A binder for this site on the bacterial UPF0102 protein C4B57_05295 faces a mixed chemical problem. Aliphatic side chains lie among acidic and basic ones, on a surface assembled from a helix, a strand and neighbouring loops. Covering the hydrocarbon releases water favourably, but any polar group covered along with it gives up its own water and needs a partner in exchange.

The target sequence is: MNPEPMNTRRHNYAKELGKKAEEIAEAFFREKGYHIVERNYQVPCGEIDLILEDRSRVIFVEVKSRVNAKYGLPQEAITYHKRRQIIRVAKWYLQERGCLDREIRFDVLAIRFHGFKKPAIEHIPWAFDLEE

The starting design is a helical minibinder of 64 residues: LRGMTPAEVRRELARLGRQAIAAMRARGYSPETVERVRATLRRLSRDPRKFRTAYQQIRLYMIP

Computed backbone of the complex, before any changes:
């Protein structure tokens, strides 16, 4: 029996939570009637967790997950650097798919895990705008 | 901005669009990509329902 080192154990646990959060996010948006166009969209300048569309918009989603026992605390804002990365990846997507004439939106889906309880989900539409 | 007529918005979009095109050229975008964006901005600016989309495209290319 070869037990894993402590750092490896924590790394694997974080990966499992990240995968679970993305699955929860996909189910959440499907139930709301969004069409999921891309999952884990990766380009040289970064990545976007989910890309959705509705009739008139392309929606770029950042999925955030935390292990958090406290309800009601505000979700932390997306950092300036992460926002810039998302915007650069969005430019890549719009050019690659030839949808330069589509309105865009940047959303956050915050997922908080509470041990064995059902995770809390907060959807933040228009989490940031290009004017900022 | 708020309170502007469609004609005033078109003039402002044209001004800002030229700035975005200049920024794209300075950053080394290909002439084909620059022309595609210019044509898109021109088309969007003719339809008041598309003014917000035109503005988003301008802002997108002003950001490095």
């Amino acid at each position: 029996m070869n037990p894993e080192p402590m750092n490896t154990r924590r790394h694997n646990y974080a990966k499992e939570l990240g995968k679970k959060a993305e699955e929860i996010a996909e189910a959440f948006f499907r139930e709301k009637g969004y069409h999921i166009v891309e999952r884990n969209y990766q380009v040289p300048c970064g990545e976007i967790d989910l890309i959705l569309e509705d009739r008139s918009r392309v929606i770029f989603v950042e999925v955030k997950s935390r292990v958090n026992a406290k309800y009601g605390l505000p979700q932390e804002a997306i950092t300036y650097h992460k926002r810039r990365q998302i915007i650069r990846v969005a430019k890549w997507y719009l050019q690659e798919r030839g949808c330069l004439d589509r309105e865009i939106r940047f959303d956050v889906l915050a997922i908080r895990f509470h041990g064995f309880k059902k995770p809390a989900i907060e959807h933040i539409p228009w989490a940031f705008d290009l004017e900022e | 901005l708020r309170g502007m007529t469609p004609a005033e918005v078109r003039r402002e979009l044209a001004r800002l669009g030229r700035q975005a095109i200049a920024a794209m050229r300075a950053r080394g975008y290909s002439p084909e990509t620059v022309e595609r964006v210019r044509a898109t901005l021109r088309r969007l600016s003719r339809d008041p329902r598309k003014f917000r989309t035109a503005y988003q495209q301008i802002r997108l290319y002003m950001i490095p």

The structures and binding effects described here are computed rather than measured, and may be mistaken.

The binder presents its second and third helices to the target. From the second, Thr40, Arg43 and Leu44 gather around target Asp101. From the third, Arg52 pairs with target Glu103, Gln56 and Gln57 form hydrogen bonds to the target backbone, and Leu60 and Tyr61 rest against target Lys91. Each mutant carries a single substitution in the binder and is compared with the parent sequence, meaning the best design up to that point.

Changing Arg59 to Met leaves predicted binding about the same. This third-helix residue lies against target Leu130 as either arginine or methionine, which suggests that the contact uses the hydrocarbon stem and has little need of the charge. The parent sequence keeps arginine.

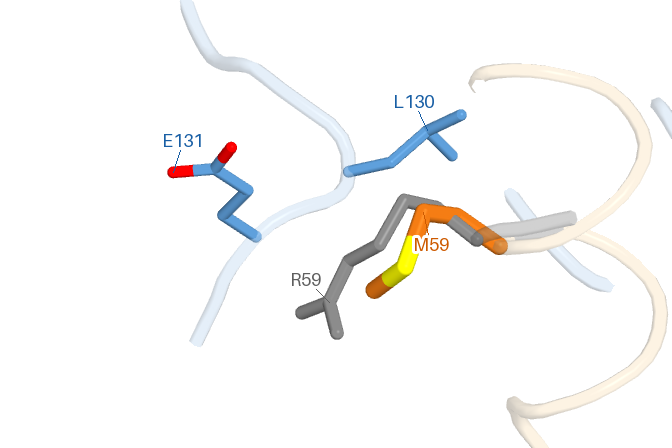
Binder Arg59 to Met, with the old side chain in gray, the new one in orange, and target Leu130 and Glu131 in blue. The close-ups each come from a single predicted structure, whose polar contacts are dashed; only those that persist from model to model count as bonds in the text.

Thr33 to Leu, in the second helix, is predicted to strengthen binding greatly. Threonine only grazes target Gln95, whereas leucine settles against it, although binder Leu60 loses its packing with target Lys91. The longer side chain probably spans a gap that threonine cannot, and a residue without a branch at the beta carbon also tends to suit a helix better. Leu33 enters the parent sequence.

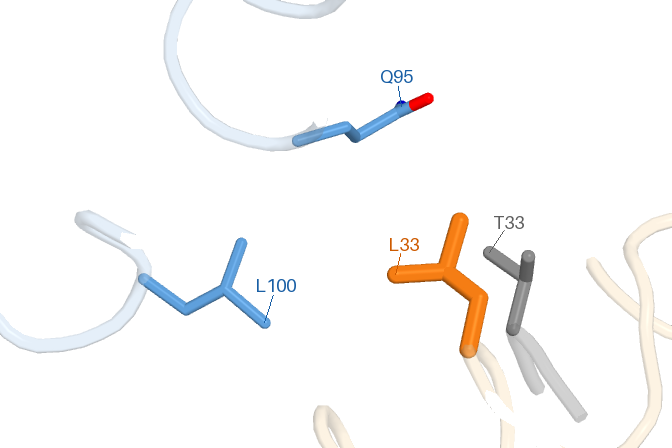
Binder Thr33 to Leu, shown with target Gln95 and Leu100.

The mutant carrying Leu60 to Pro is far inferior by the score. In the parent sequence, this third-helix leucine contacts target Ile104 and Leu130 while its backbone makes a hydrogen bond to target Lys91. The mutant cannot be placed reliably on the target, so its contacts are unknown. Proline lacks an amide hydrogen and restricts the backbone, so it plausibly distorts the helix as well as removing nonpolar surface. Leucine stays.

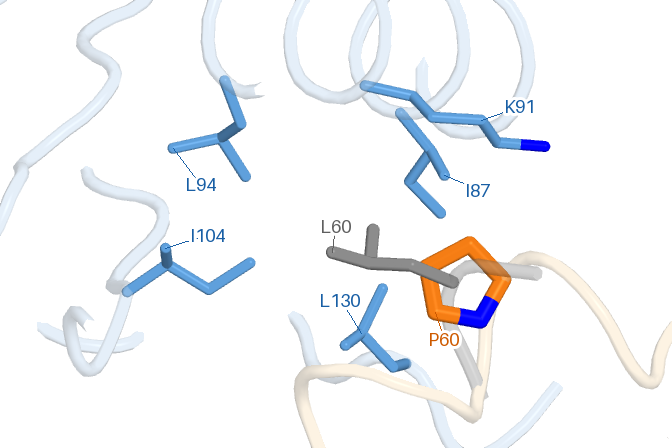
Binder Leu60 to Pro, overlaid on the parent's pose, with target Ile87, Lys91, Leu94, Ile104 and Leu130.

Tyr29 to Phe is predicted to weaken binding and is not retained. From the loop before the second helix, tyrosine brushes target Lys91 and Gln95, while phenylalanine makes no lasting contact. Elsewhere, binder Leu60 regains its packing with target Lys91, but the salt bridge from binder Arg43 to target Asp101 disappears. A polar group on the ring may help seat this loop, though such faint contacts explain the result only in part.

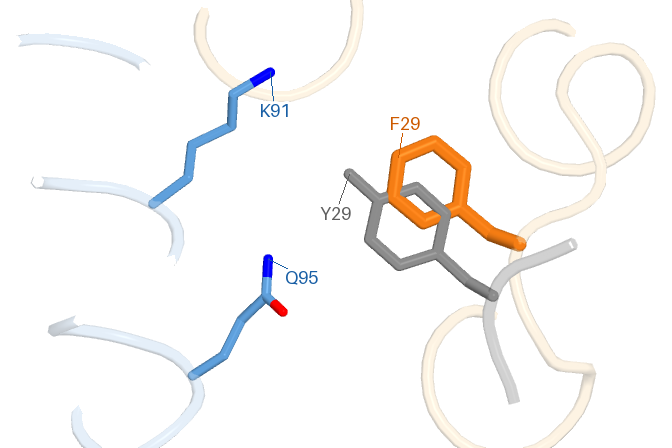
Binder Tyr29 to Phe, with target Lys91 and Gln95.

A large loss in predicted binding follows Tyr61 to Arg. The tyrosine, late in the third helix, lies against target Lys91 and Gln95 and hydrogen-bonds to the latter. Arginine scarcely reaches Lys91, and the whole binder shifts. Its Leu33 and Thr40 lose their packing, while its Leu1 meets target Trp126 and its Arg52 pairs with target Asp129. The likely causes are the loss of a broad ring and the arrival of a positive charge beside a lysine. The parent sequence is unchanged.

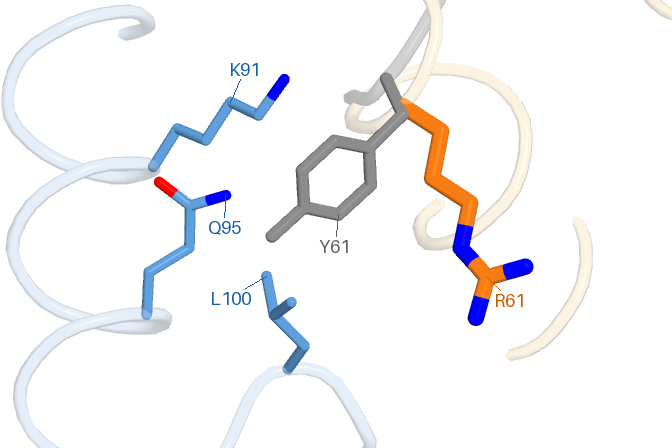
Binder Tyr61 to Arg, with target Lys91, Gln95 and Leu100.

Leu41 to Ile is superior by the score and is carried forward. Neither isomer makes a persistent contact with the target from this second-helix position. The differences appear on the third helix, where binder Arg59 gains a hydrogen bond to the backbone of target Leu130 and binder Leu60 again presses on target Lys91. Moving the branch point may adjust how the binder's helices fit together, but no direct contact accounts for the gain.

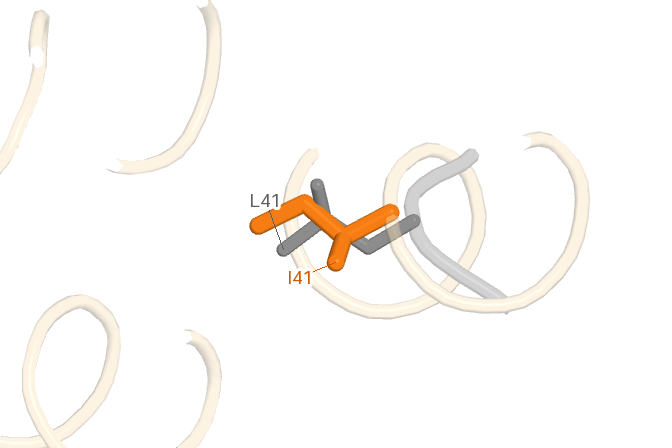
Binder Leu41 to Ile, with no target residue near enough to be drawn.

With Leu60 to Val, binding is predicted to weaken. Valine preserves the backbone hydrogen bond to target Lys91 and the packing against Lys91 and Leu130, but it no longer reaches target Ile104. Binder Tyr29 gains a hydrogen bond to target Lys91, and binder Arg52 parts from target Trp126. Nonpolar character alone seems insufficient here, since the side chain apparently needs leucine's length as well. Leu60 is kept.

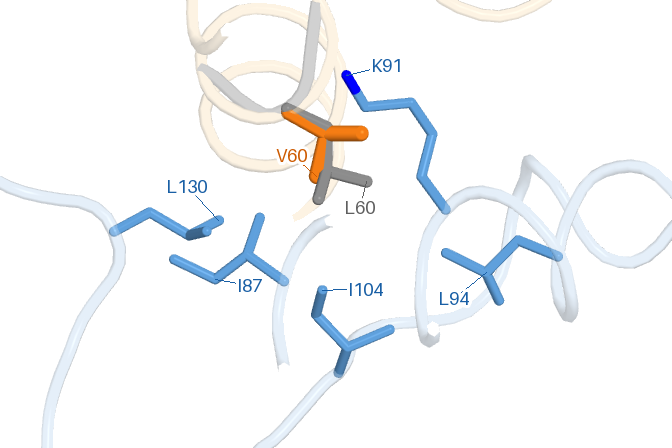
Binder Leu60 to Val, among target Ile87, Lys91, Leu94, Ile104 and Leu130.

Gln57 to Leu, in the third helix, is predicted to strengthen binding. Glutamine both touches target Leu100 and hydrogen-bonds to its backbone, whereas leucine keeps only the packing. Binder Tyr61 now also meets Leu100, and binder Arg36 forms a hydrogen bond to the backbone of target Gln95. A more continuous nonpolar cover for Leu100 is probably worth more than the lost bond, which may do little beyond repaying the cost of dehydrating the amide. Leu57 joins Leu33 and Ile41 in the parent sequence.

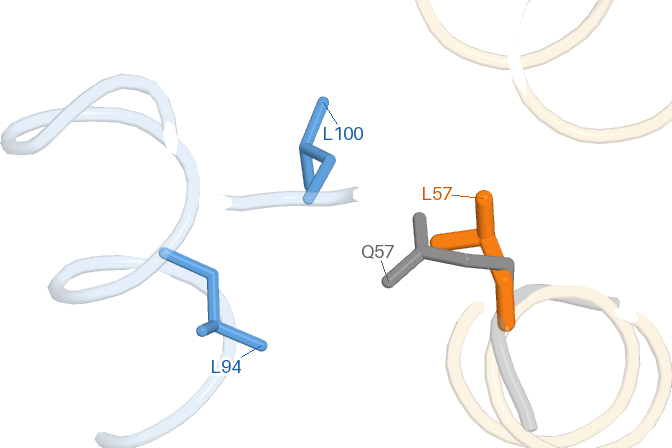
Binder Gln57 to Leu, beside target Leu94 and Leu100.

The Tyr29 to Trp mutant is roughly level with the parent sequence by the score. The larger indole rests on target Gln95, which tyrosine only skims, yet the added contact brings no clear benefit. Tyrosine and tryptophan both carry a hydrogen-bond donor that phenylalanine lacks, and both extend further, so either property could explain why they fare alike. Tyrosine remains.

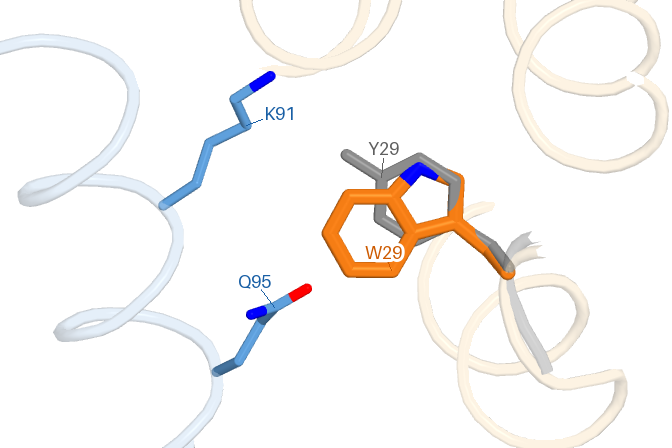
Binder Tyr29 to Trp, with target Lys91 and Gln95.

Tyr61 to Asn is inferior by the score and is set aside. The tyrosine now covers target Lys91 and Leu100 and hydrogen-bonds to target Gln95. Asparagine makes only glancing contact with Lys91 and Gln95, and binder Arg36 loses its bond to the Gln95 backbone. The small amide appears too short and too polar to stand in for the ring.

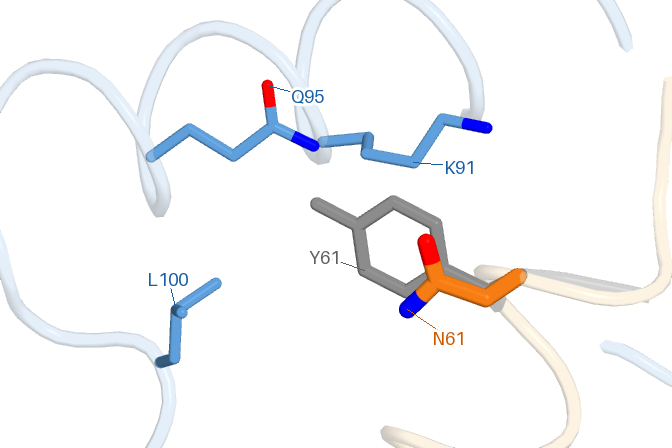
Binder Tyr61 to Asn, with target Lys91, Gln95 and Leu100.

Thr53 to Ile has little effect on predicted binding. Early in the third helix, threonine lies against target Arg102 and Glu103. Isoleucine lies against target Asp101 and Glu103 instead, and binder Gln56 loses touch with target Leu130. The hydroxyl seems dispensable, but extra hydrocarbon earns nothing evident on this charged loop, and threonine is retained.

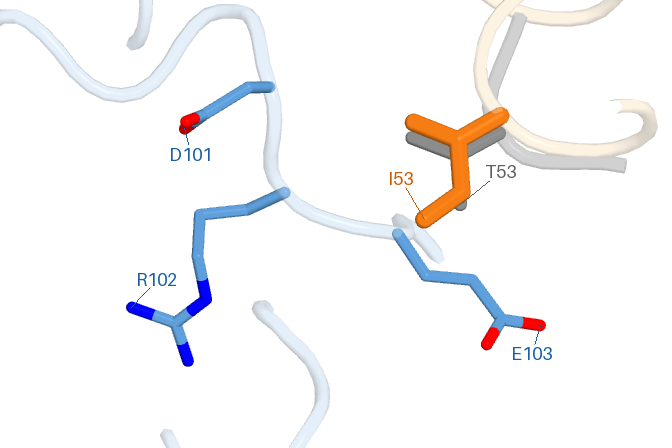
Binder Thr53 to Ile, with target Asp101, Arg102 and Glu103.

Tyr61 to Phe scores about the same as the parent sequence. Phenylalanine gives up the hydrogen bond to target Gln95 while preserving the packing against target Lys91 and Leu100. Taken with the arginine and asparagine mutants, this points to the ring as the useful part of tyrosine, a flat face suited to the methylene groups of lysine and the methyl groups of leucine. The substitution is not adopted.

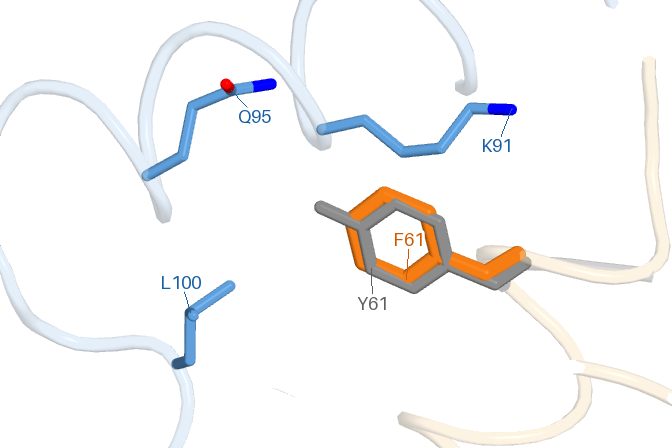
Binder Tyr61 to Phe, with target Lys91, Gln95 and Leu100.

For Arg59 to Asn, predicted binding is essentially unaltered. Although much shorter and uncharged, asparagine touches target Leu130 as arginine does, so this contact appears to demand little in length. Arginine stays in place.

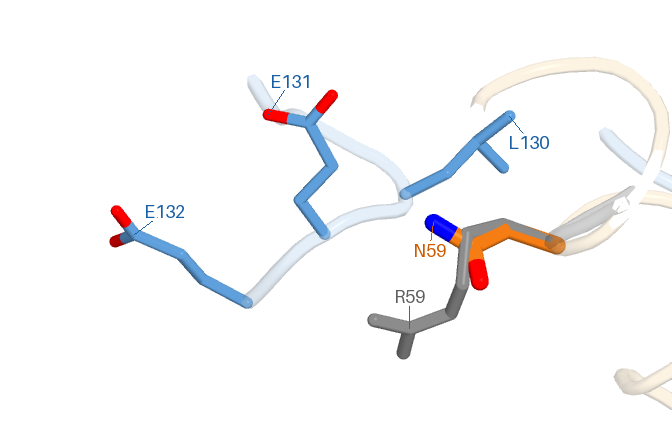
Binder Arg59 to Asn, with target Leu130, Glu131 and Glu132.

Arg59 to Leu is neither clearly superior nor inferior by the score. Leucine also meets target Leu130, but pairing these aliphatic side chains offers no advantage over arginine, perhaps because the contact stays partly exposed to water. The parent sequence stands.

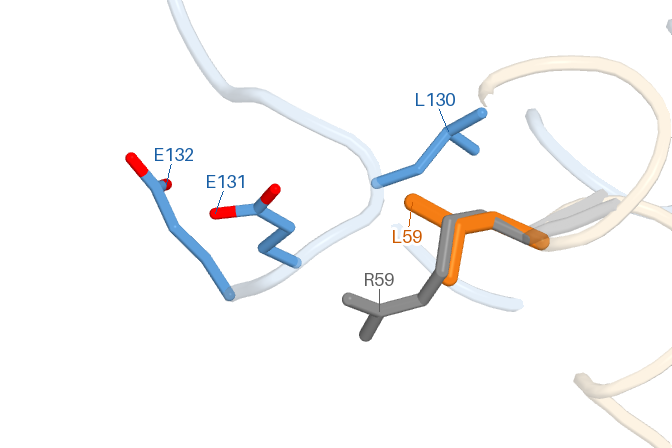
Binder Arg59 to Leu, with target Leu130, Glu131 and Glu132.

Thr53 to Asp is predicted to weaken binding. Threonine's packing against target Arg102 and Glu103 gives way to a carboxylate close to that of Glu103. Since isoleucine is tolerated here, repulsion between like charges is a likelier cause than loss of the hydroxyl. The substitution is dropped.

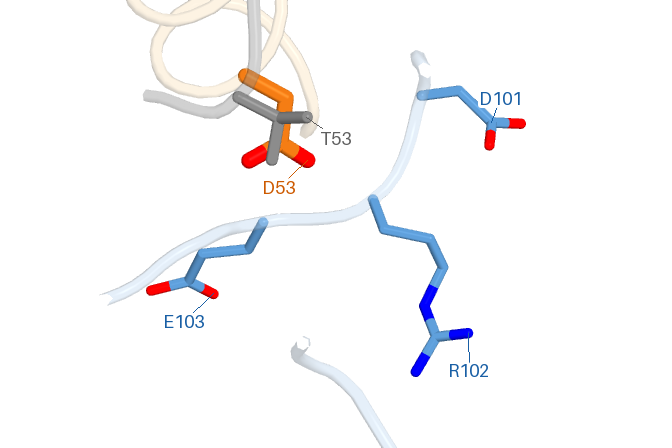
Binder Thr53 to Asp, with target Asp101, Arg102 and Glu103.

The second-helix substitution Val37 to Met gives a mutant that is inferior by the score. Valine makes marginal contact with target Leu100. Methionine, despite its length, finds no stable partner on the target, and binder Gln56 loses its packing with target Leu130. The flexible chain may fit less well within the binder, but the contacts leave the cause uncertain. Valine is kept.

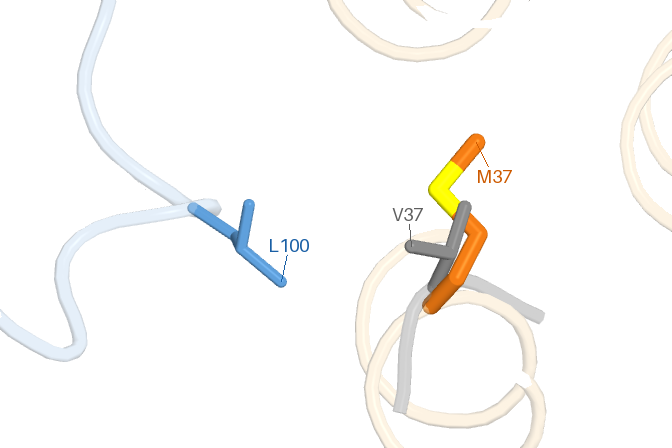
Binder Val37 to Met, shown with target Leu100.

Leu57 to Tyr is predicted to weaken binding. Where leucine simply rests on target Leu100, tyrosine contacts target Leu100, Asp101, Arg102 and Ile104 and hydrogen-bonds to the backbone of Cys99, Asp101 and Arg102. However, binder Leu60 loses target Ile104, binder Thr53 loses target Arg102, and binder Arg36 loses its bond to the backbone of target Gln95. The bulky ring seems to win its contacts at the expense of other binder residues, and burying its hydroxyl probably carries a cost too. Leucine remains.

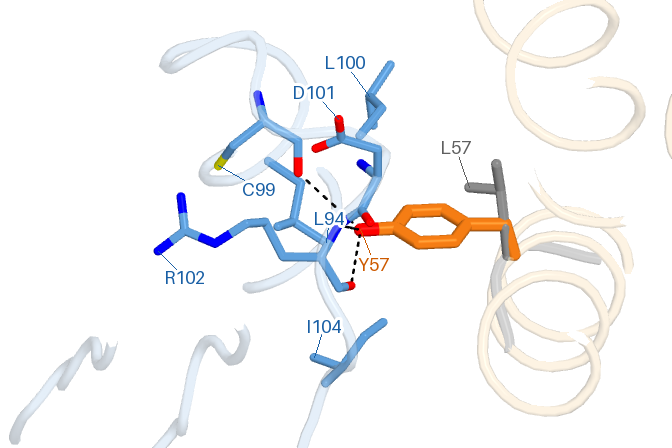
Binder Leu57 to Tyr, with target Leu94, Cys99, Leu100, Asp101, Arg102 and Ile104.

Leu33 to Gln makes no appreciable difference to the score. Glutamine keeps the packing against target Gln95 and adds a backbone hydrogen bond to it. Binder Arg36 moves its own bond from the backbone of Gln95 to the side chain, binder Val37 gains target Leu100, and binder Gln56 loses target Leu130. Because a polar residue does about as well as leucine, the earlier gain over threonine probably reflects reach or helical preference more than hydrophobicity. The parent sequence keeps leucine.

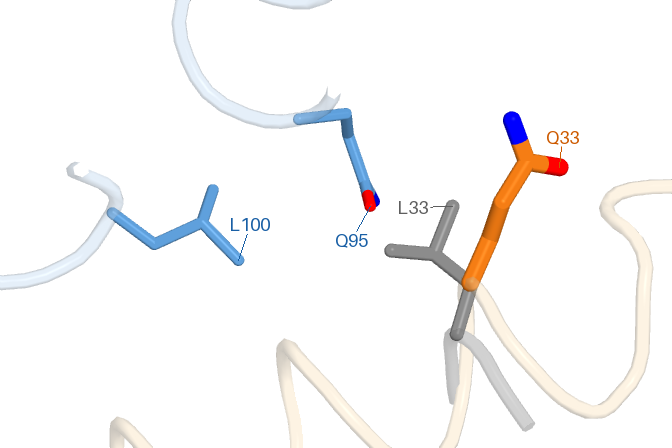
Binder Leu33 to Gln, with target Gln95 and Leu100.

The best design of the series combines Thr33 to Leu, Leu41 to Ile and Gln57 to Leu. It is far superior to the starting design by the score, and its interface is predicted with confidence.

Its sequence is: LRGMTPAEVRRELARLGRQAIAAMRARGYSPELVERVRATIRRLSRDPRKFRTAYQLIRLYMIP

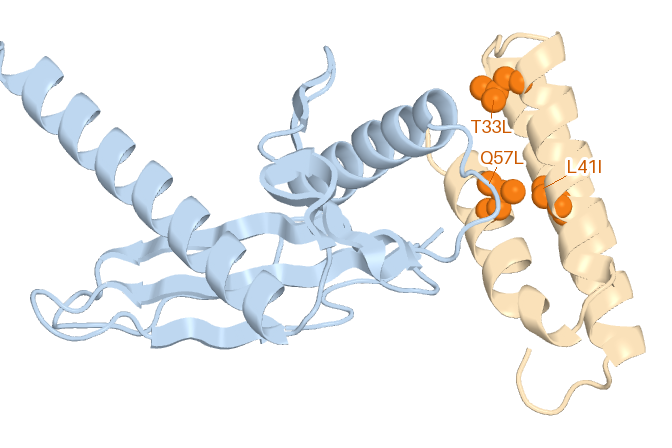
The whole final complex, with the target in pale blue, the binder in pale orange, and the substituted binder side chains Leu33, Ile41 and Leu57 as orange spheres.

For this target, the predictions favour a binder that covers Lys91, Leu100, Ile104 and Leu130 with closely fitted hydrocarbon. On the binder, that means leucine at 57, leucine at 60 with the length to reach target Ile104, and an aromatic ring at 61, with or without a hydroxyl. Position 33 calls for a side chain that reaches target Gln95, as leucine and glutamine both do. Isoleucine at 41, valine at 37 and tyrosine or tryptophan at 29 are preferred for less evident reasons. Around this centre, the modelled complex retains salt bridges from binder Arg43 and Arg52 to target Asp101 and Glu103, a hydrogen bond from binder Gln56 to the backbone of target Ile104, and packing of binder Ile63 against target Ile87 and Leu130, though no mutant tests these directly. Binder position 59 accepts charged, polar and nonpolar residues, and 53 accepts threonine or isoleucine.

The predictions disfavour proline or a shortened side chain at 60, arginine or asparagine in place of the ring at 61, phenylalanine at 29, methionine at 37, and an acid at 53 beside target Glu103. They also disfavour tyrosine at 57, where a compact side chain that leaves the surrounding contacts intact fares better than a large one that touches more of the target.